A phenylalanine on a strand of the target, a DUF3892 domain-containing protein from a Betaproteobacteria bacterium, marks a site of nonpolar side chains with arginines in the loops nearby.

The target sequence: MRISCVNTQWVGGIEEISGVGGTERDGSPWTSPVGAVIAAIQDGRPYFVLTPVQALLVSVYVDAAGRKRLKAGFDEDDARLLRLARCA

The starting nanobody: EVQLVESGGGTVQPGGSLRLSCEVSGTGIIILVMGWDRQAPGKQRELVATILNVGVTDYADSVKGRFAISRDKDKNTVYLEMNNLKPEDTAVYYCDVTAYDLRTGEFVDSWGQGTQVTVSS

Folding the sequences together gives this model.
């Protein structure tokens, strides 16, 4: 699944990813809560983001508070994902 | 500009096999994702298979274990090996790509004309 946008929320003054989204092959938009995407990735469904030179797999990591979150490629956190456009 | 040419469709009996090919061409592009969609009469278009330029593949549940997507590393050619074909696999199959256009700095999605696959006794 190609991720091309994110939804965010503010938690304790920090912007966090609450969902992701993109466009289906037929042009229709889709969105999914971050928890559903985490579950799908851990069940083997590949999610990815595009750069000019390659597709980067999205993976699950655990933050310092023990919460599961998303990251792209070999990034250490979700900073690259937070730079995506917001879902409409 | 991206050009896509599909081939390899046809009519086969149930349990048969087909191999689809798609040649992708264009200047000033980097191909990131290639894949296959299909659409049967009166049905919605569905994703069949995807291959990333890093080699990761994904399949629709309905074709897992029967279909295999691959690409030629030396050419911009993507293949779909279709085995153990069933009547419900009857559809027009479309090759698709997502590329980065170096001239515009934008991602481009393109589709071919489609090739008919018919599975009938």
């Amino acid at each position: 699944m190609r991720i091309s946008c994110v939804n965010t929320q503010w938690v304790g003054g920090i912007e966090e990813i609450s969902g992701v989204g993109g466009t289906e092959r037929d042009g229709s938009p889709w969105t999914s809560p971050v928890g559903a995407v985490i579950a799908a990735i851990q069940d083997g469904r590949p999610y990815f983001v595009l750069t000019p030179v390659q597709a980067l797999l999205v993976s699950v990591y655990v933050d310092a508070a023990g919460r599961k979150r998303l990251k792209a490629g070999f990034d250490e956190d979700d900073a690259r994902l937070l730079r995506l456009a917001r879902c409409a | 500009e991206v050009q896509l040419v599909e081939s390899g469709g046809g009519t086969v009996q149930p349990g048969g096999s087909l191999r689809l090919s798609c040649e992708v061409s264009g200047t000033g592009i980097i191909i990131l994702v290639m894949g296959w969609d299909r659409q049967a009469p009166g049905k919605q278009r569905e994703l069949v298979a995807t291959i990333l330029n890093v080699g990761v593949t994904d399949y629709a549940d309905s074709v897992k274990g029967r279909f295999a997507i691959s690409r030629d590393k030396d050419k911009n050619t993507v293949y779909l090996e279709m085995n153990n074909l069933k009547p419900e696999d009857t559809a027009v199959y479309y090759c698709d790509v997502t590329a980065y256009d170096l001239r515009t700095g934008e991602f481009v999605d393109s589709w071919g004309q489609g090739t008919q696959v018919t599975v009938s006794s």

Every structure and binding effect here is computed, not measured. Numbering runs sequentially along each chain, and residues are the nanobody's unless marked as the target's.

At the outset, CDR1 and CDR2 cover target F48 and its neighbors, CDR3 meets target L50 to P52, and aspartates pair with target R25 and R45. Each step alters the current lead, initially this design, and only improvements carry forward.

Is D to L at position 58, with F to L at position 107, an improvement or a regression?

Result: A predicted regression. L58 reaches target F48 but gives up the salt bridge to target R45. The smaller L107 keeps target L50 and loses target T51. Either loss could matter.

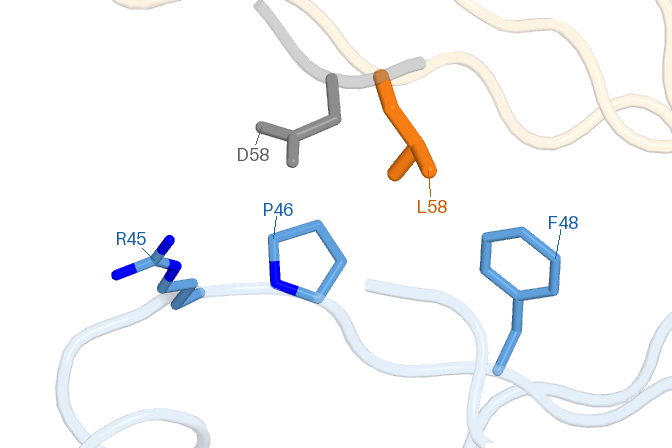
D to L at position 58, old side chain gray and new orange, with target R45, P46 and F48 in blue. Each close-up shows one of several predicted models, with close polar atoms joined by dashes; the text goes by what most predictions agree on, which may be fewer bonds.

Do L to E at position 32 and Y to N at position 100 strengthen binding?

Result: No, predicted binding weakens. Both gain hydrogen bonds to the target backbone, at A55 and P52 respectively. These may not repay placing a charge beside nonpolar target L50 and V53 and removing a ring from target P52.

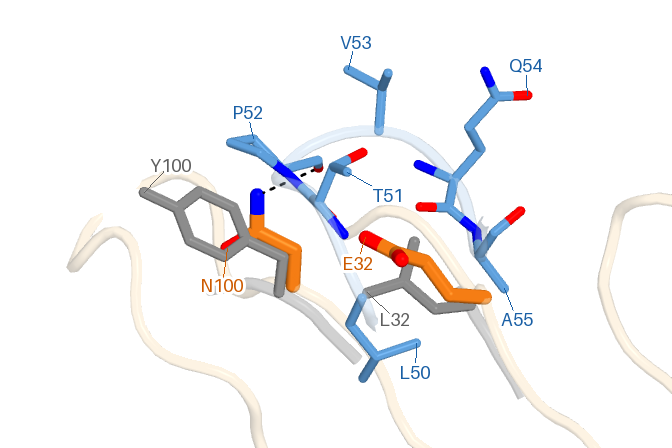
L to E at position 32 and Y to N at position 100, along target L50 to A55.

Would N to Y at position 53 and V to Y at position 56 make any difference?

Result: Yes, modelled binding is far weaker. The variant cannot be placed reliably, so its contacts are unknown. N53 ordinarily hydrogen-bonds to the backbone of target V53 and A55, and V56 rests against target P46 and L57. Tyrosines may be too bulky here.

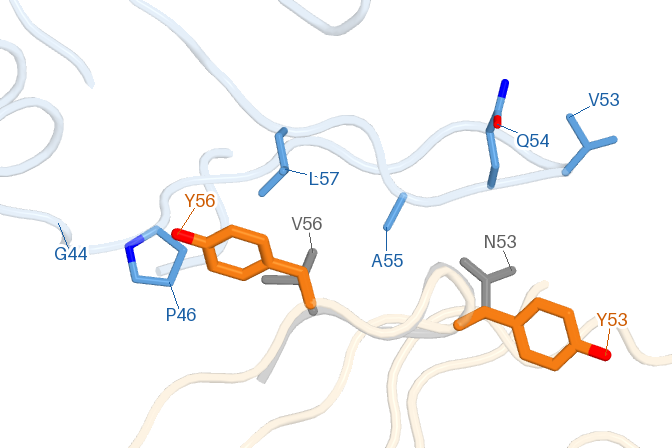
N to Y at position 53 and V to Y at position 56, near target P46, V53, A55 and L57.

Do Y to A at position 100 and F to W at position 107 help or hurt?

Result: They are predicted to hurt greatly, and no dependable structure emerges. Alanine removes the ring lying on target P52, while tryptophan may crowd target L50 and T51.

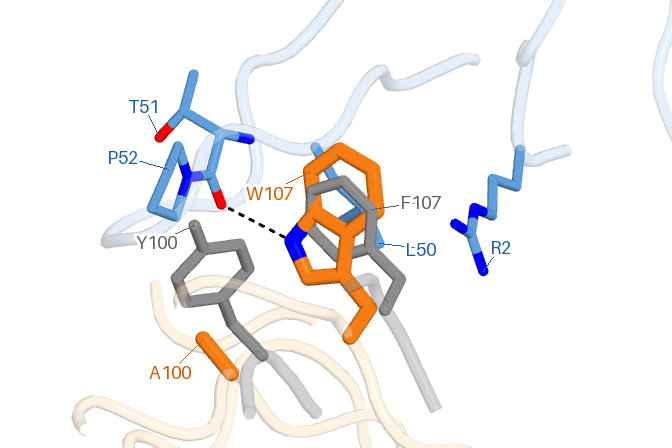
Y to A at position 100 and F to W at position 107, by target L50, T51 and P52.

Is binding tighter with V to A at position 54 and D to N at position 96?

Result: No, it is computed to be comparable. A54 sheds only glancing contacts. N96 trades a salt bridge with target R25 for a hydrogen bond, suggesting that this charge is dispensable.

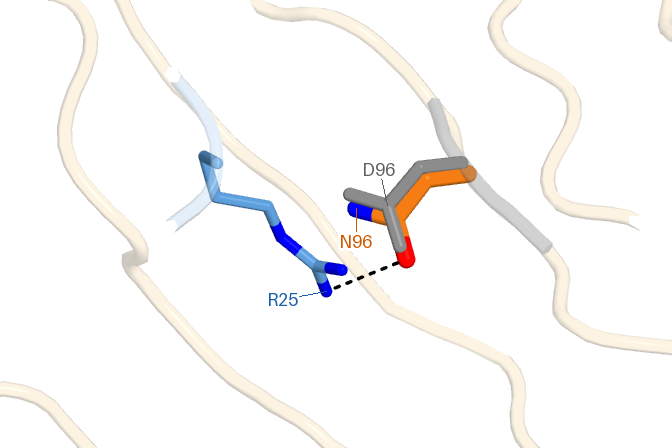
D to N at position 96, beside target R25.

Would N to L at position 53 and D to W at position 109 alter binding?

Result: Yes, it is expected to weaken sharply, and the arrangement is uncertain. Leucine's side chain cannot make N53's hydrogen bonds, and tryptophan adds bulk where D109 grazes target R2. Both replacements of N53 fare badly, though neither comes alone.

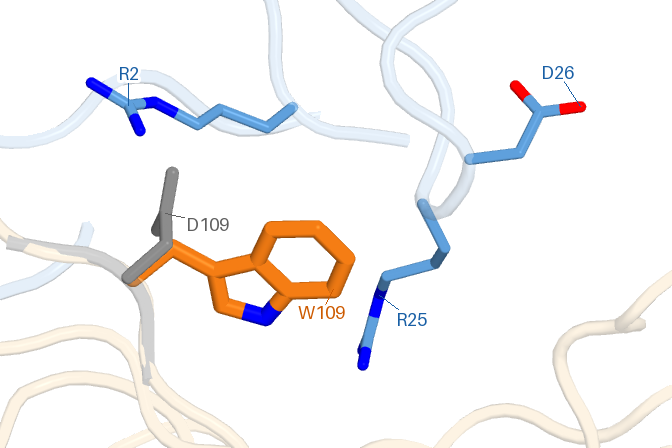
D to W at position 109, laid onto the earlier design's pose, with target R2, R25 and D26.

Are I to T at position 30 and D to Q at position 96 a gain or a loss?

Result: A predicted gain, and this becomes the current lead. T30 still touches target V53. Q96 stays against target R25, with a hydrogen bond replacing the salt bridge. Its longer amide may fit the arginine better, but the credit cannot be divided.

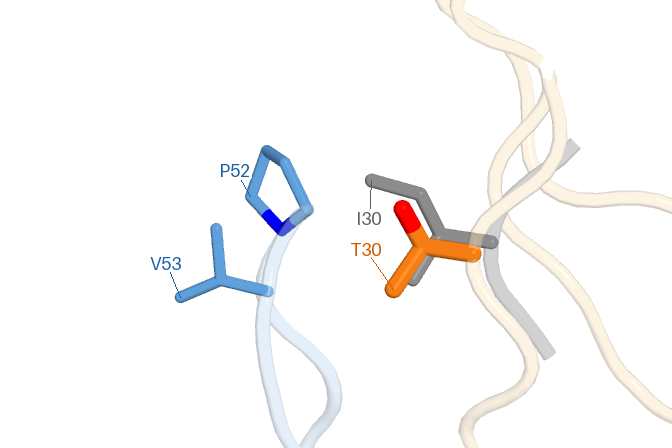
I to T at position 30, near target P52 and V53.

Does the nanobody hold more firmly with D to Y at position 58 and T to A at position 98?

Result: No, less firmly in the model. Y58 touches target P46 as D58 does, and position 98 remains marginal. Elsewhere, T30 leaves target V53 and V56 leaves target P46 and L57, so the large ring may be shifting the interface.

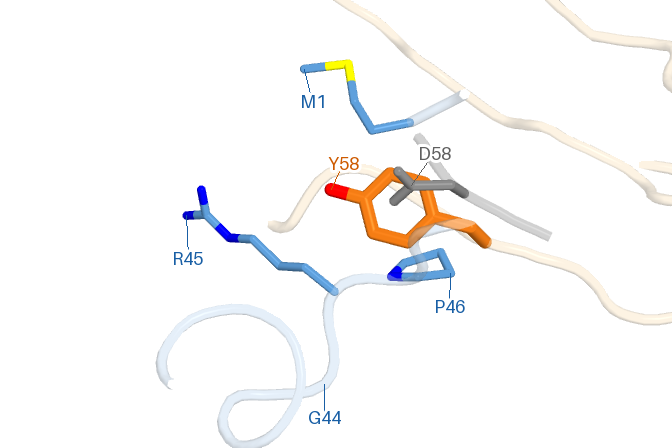
D to Y at position 58, beside target R45 and P46.

Would L to I at position 52 and F to A at position 107 affect binding?

Result: Yes, predicted binding falls. I52 keeps target F48 and A55 and adds target L57, but A107 largely abandons target L50 and T51. N53 also loses its hydrogen bond to target V53. These losses apparently outweigh the gains, including a salt bridge from D109 to target R2.

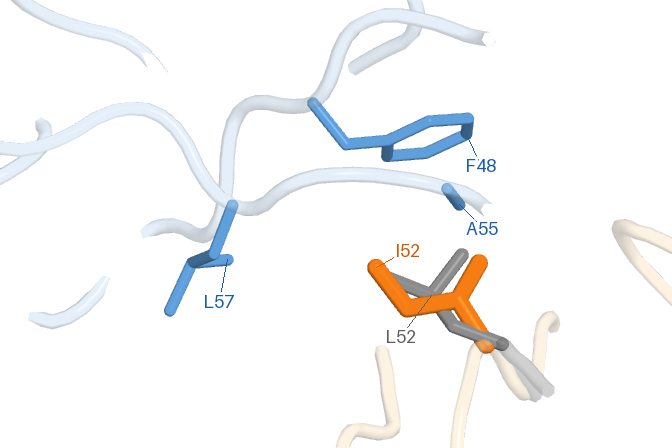
L to I at position 52, with target F48, A55 and L57.

Is V to L at position 33, with L to R at position 52, an advance or a setback?

Result: A large predicted setback, without a trustworthy placement. Both original residues lie against target F48, where extra bulk and a positive charge are plausibly unwelcome.

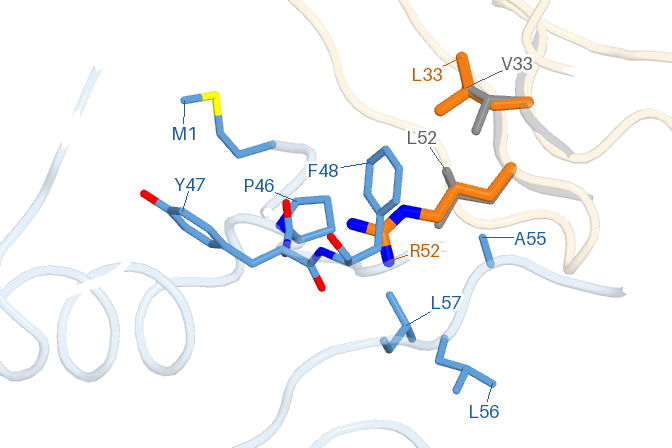
V to L at position 33 and L to R at position 52, laid onto the earlier design's pose, around target F48 and A55.

Can L to Y at position 32 and L to F at position 52 raise affinity?

Result: No, computed affinity drops steeply, and the geometry is unresolved. The leucines together cover target F48, L50 and V53 to A55, a surface that may lack room for rigid rings.

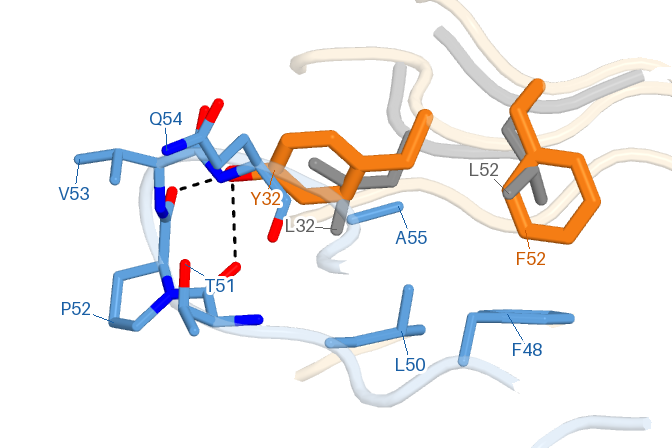
L to Y at position 32 and L to F at position 52, near target F48, L50 and A55.

Would binding differ with V to T at position 33 and V to I at position 54?

Result: Yes, it is predicted to strengthen, and both changes join the current lead. T33, much the same shape as valine, keeps target F48, and I54 keeps target Q54. Elsewhere, L47 meets target R25 and T98 meets target L50, perhaps reflecting a snugger overall fit.

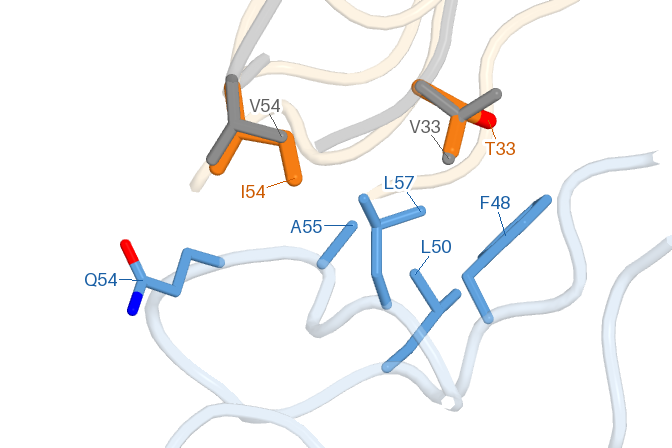
V to T at position 33 and V to I at position 54, with target F48, Q54 and L57.

Do L to M at position 32 and D to N at position 58 leave the design better or worse?

Result: Far worse, by prediction. M32 adds target P52, but N58 loses the current lead's salt bridge to target R45, and T30 and T98 lose contacts too. The missing charge, methionine's flexibility, or both could be responsible.

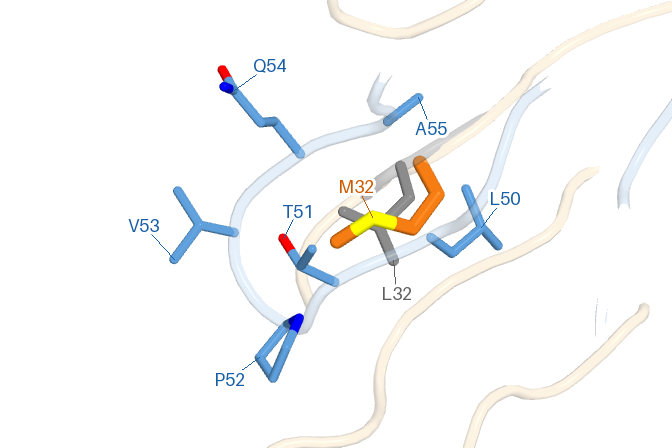
L to M at position 32, along target L50 to A55.

Is binding stronger with L to I at position 32 and T to A at position 98?

Result: Yes, modelled binding improves, making this the current lead. I32 retains target L50, V53 and Q54 and adds target A55, while A98 loosens contact with target L50. I54 gains target L57, and F107 gains target P52. Branching nearer the backbone may suit position 32, though neither change is isolated.

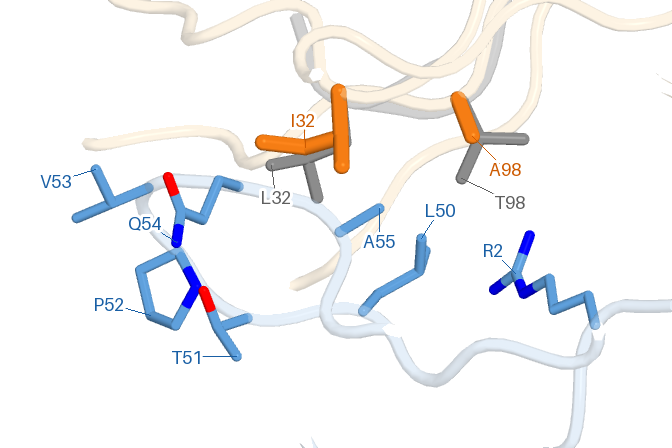
L to I at position 32 and T to A at position 98, with target R2 and L50 to A55.

Would I to P at position 32 and L to M at position 52 matter?

Result: Yes, predicted binding is much weaker. P32 keeps only target Q54, and D61 loses its salt bridge to target R45. M52 adds target L57, but that seemingly cannot offset the lost packing.

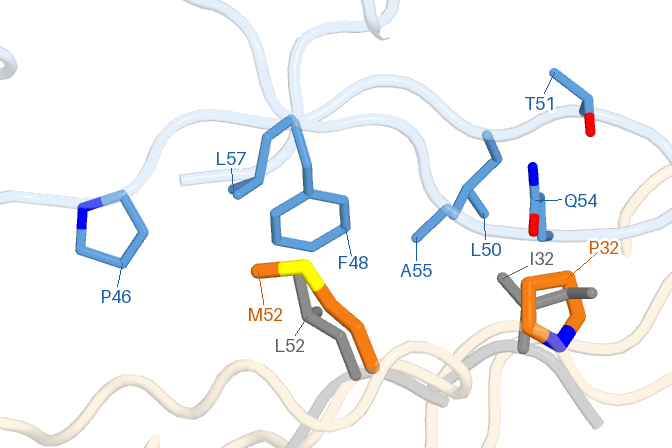
I to P at position 32 and L to M at position 52, near target F48, L50, Q54 and L57.

Is I to V at position 32, with V to L at position 56, an improvement or a regression?

Result: A large computed regression. The shorter V32 loses target V53, L56 keeps target P46 and L57, and D58 no longer nestles against target R45. Such modest differences do not fully explain the drop.

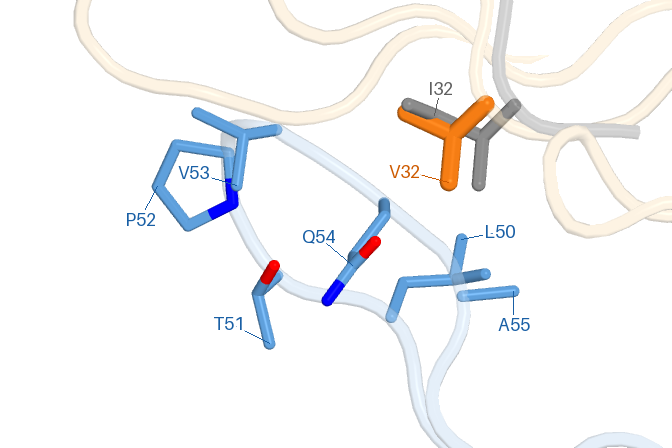
I to V at position 32, along target L50 to A55.

Do I to N at position 54 and Q to D at position 96 tighten binding?

Result: No, it is expected to weaken. Polar N54 gives up close contact with target Q54 and L57, while D96 restores the salt bridge to target R25. Again, a charge at position 96 brings no evident advantage.

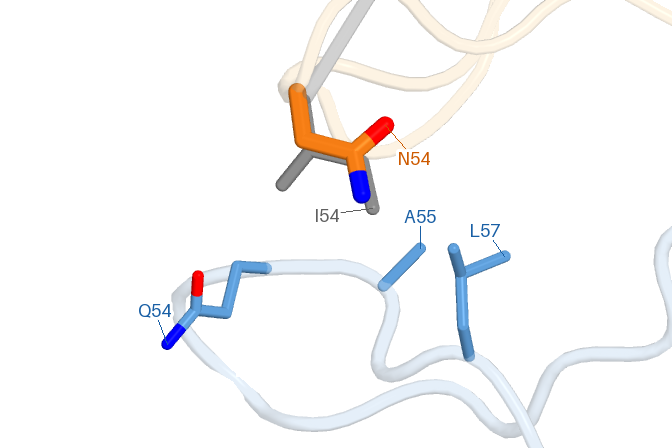
I to N at position 54, beside target Q54, A55 and L57.

The best design carries T30, I32, T33, I54, Q96 and A98. It is predicted to bind far better than the start, with a confidently modelled interface.

Its sequence: EVQLVESGGGTVQPGGSLRLSCEVSGTGITIITMGWDRQAPGKQRELVATILNIGVTDYADSVKGRFAISRDKDKNTVYLEMNNLKPEDTAVYYCQVAAYDLRTGEFVDSWGQGTQVTVSS

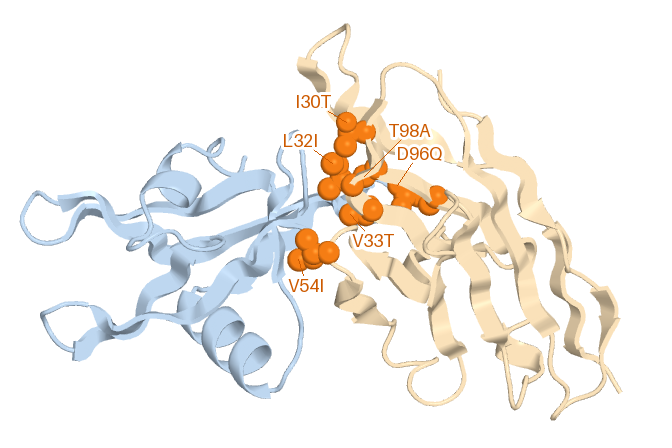
The final complex, target pale blue and nanobody pale orange, with changed side chains as orange spheres.

What, then, does this target want? The predictions favor closely fitted, branched side chains at the center: isoleucine at 32 against target L50 and V53 to A55, threonine at 33 and leucine at 52 on target F48, and isoleucine at 54 and valine at 56 by target L57. They favor keeping asparagine at 53 for hydrogen bonds to the target backbone, and Y100 and F107 over target L50 to P52.

At the edges, they favor aspartates at 58 and 61 facing target R45, and D37 with a neutral glutamine at 96 facing target R25. Since every change comes paired, the cautions are inferences: avoid charges or aromatic rings at 32 and 52, shortening I32, replacing N53 or D58, and stripping the rings from 100 and 107.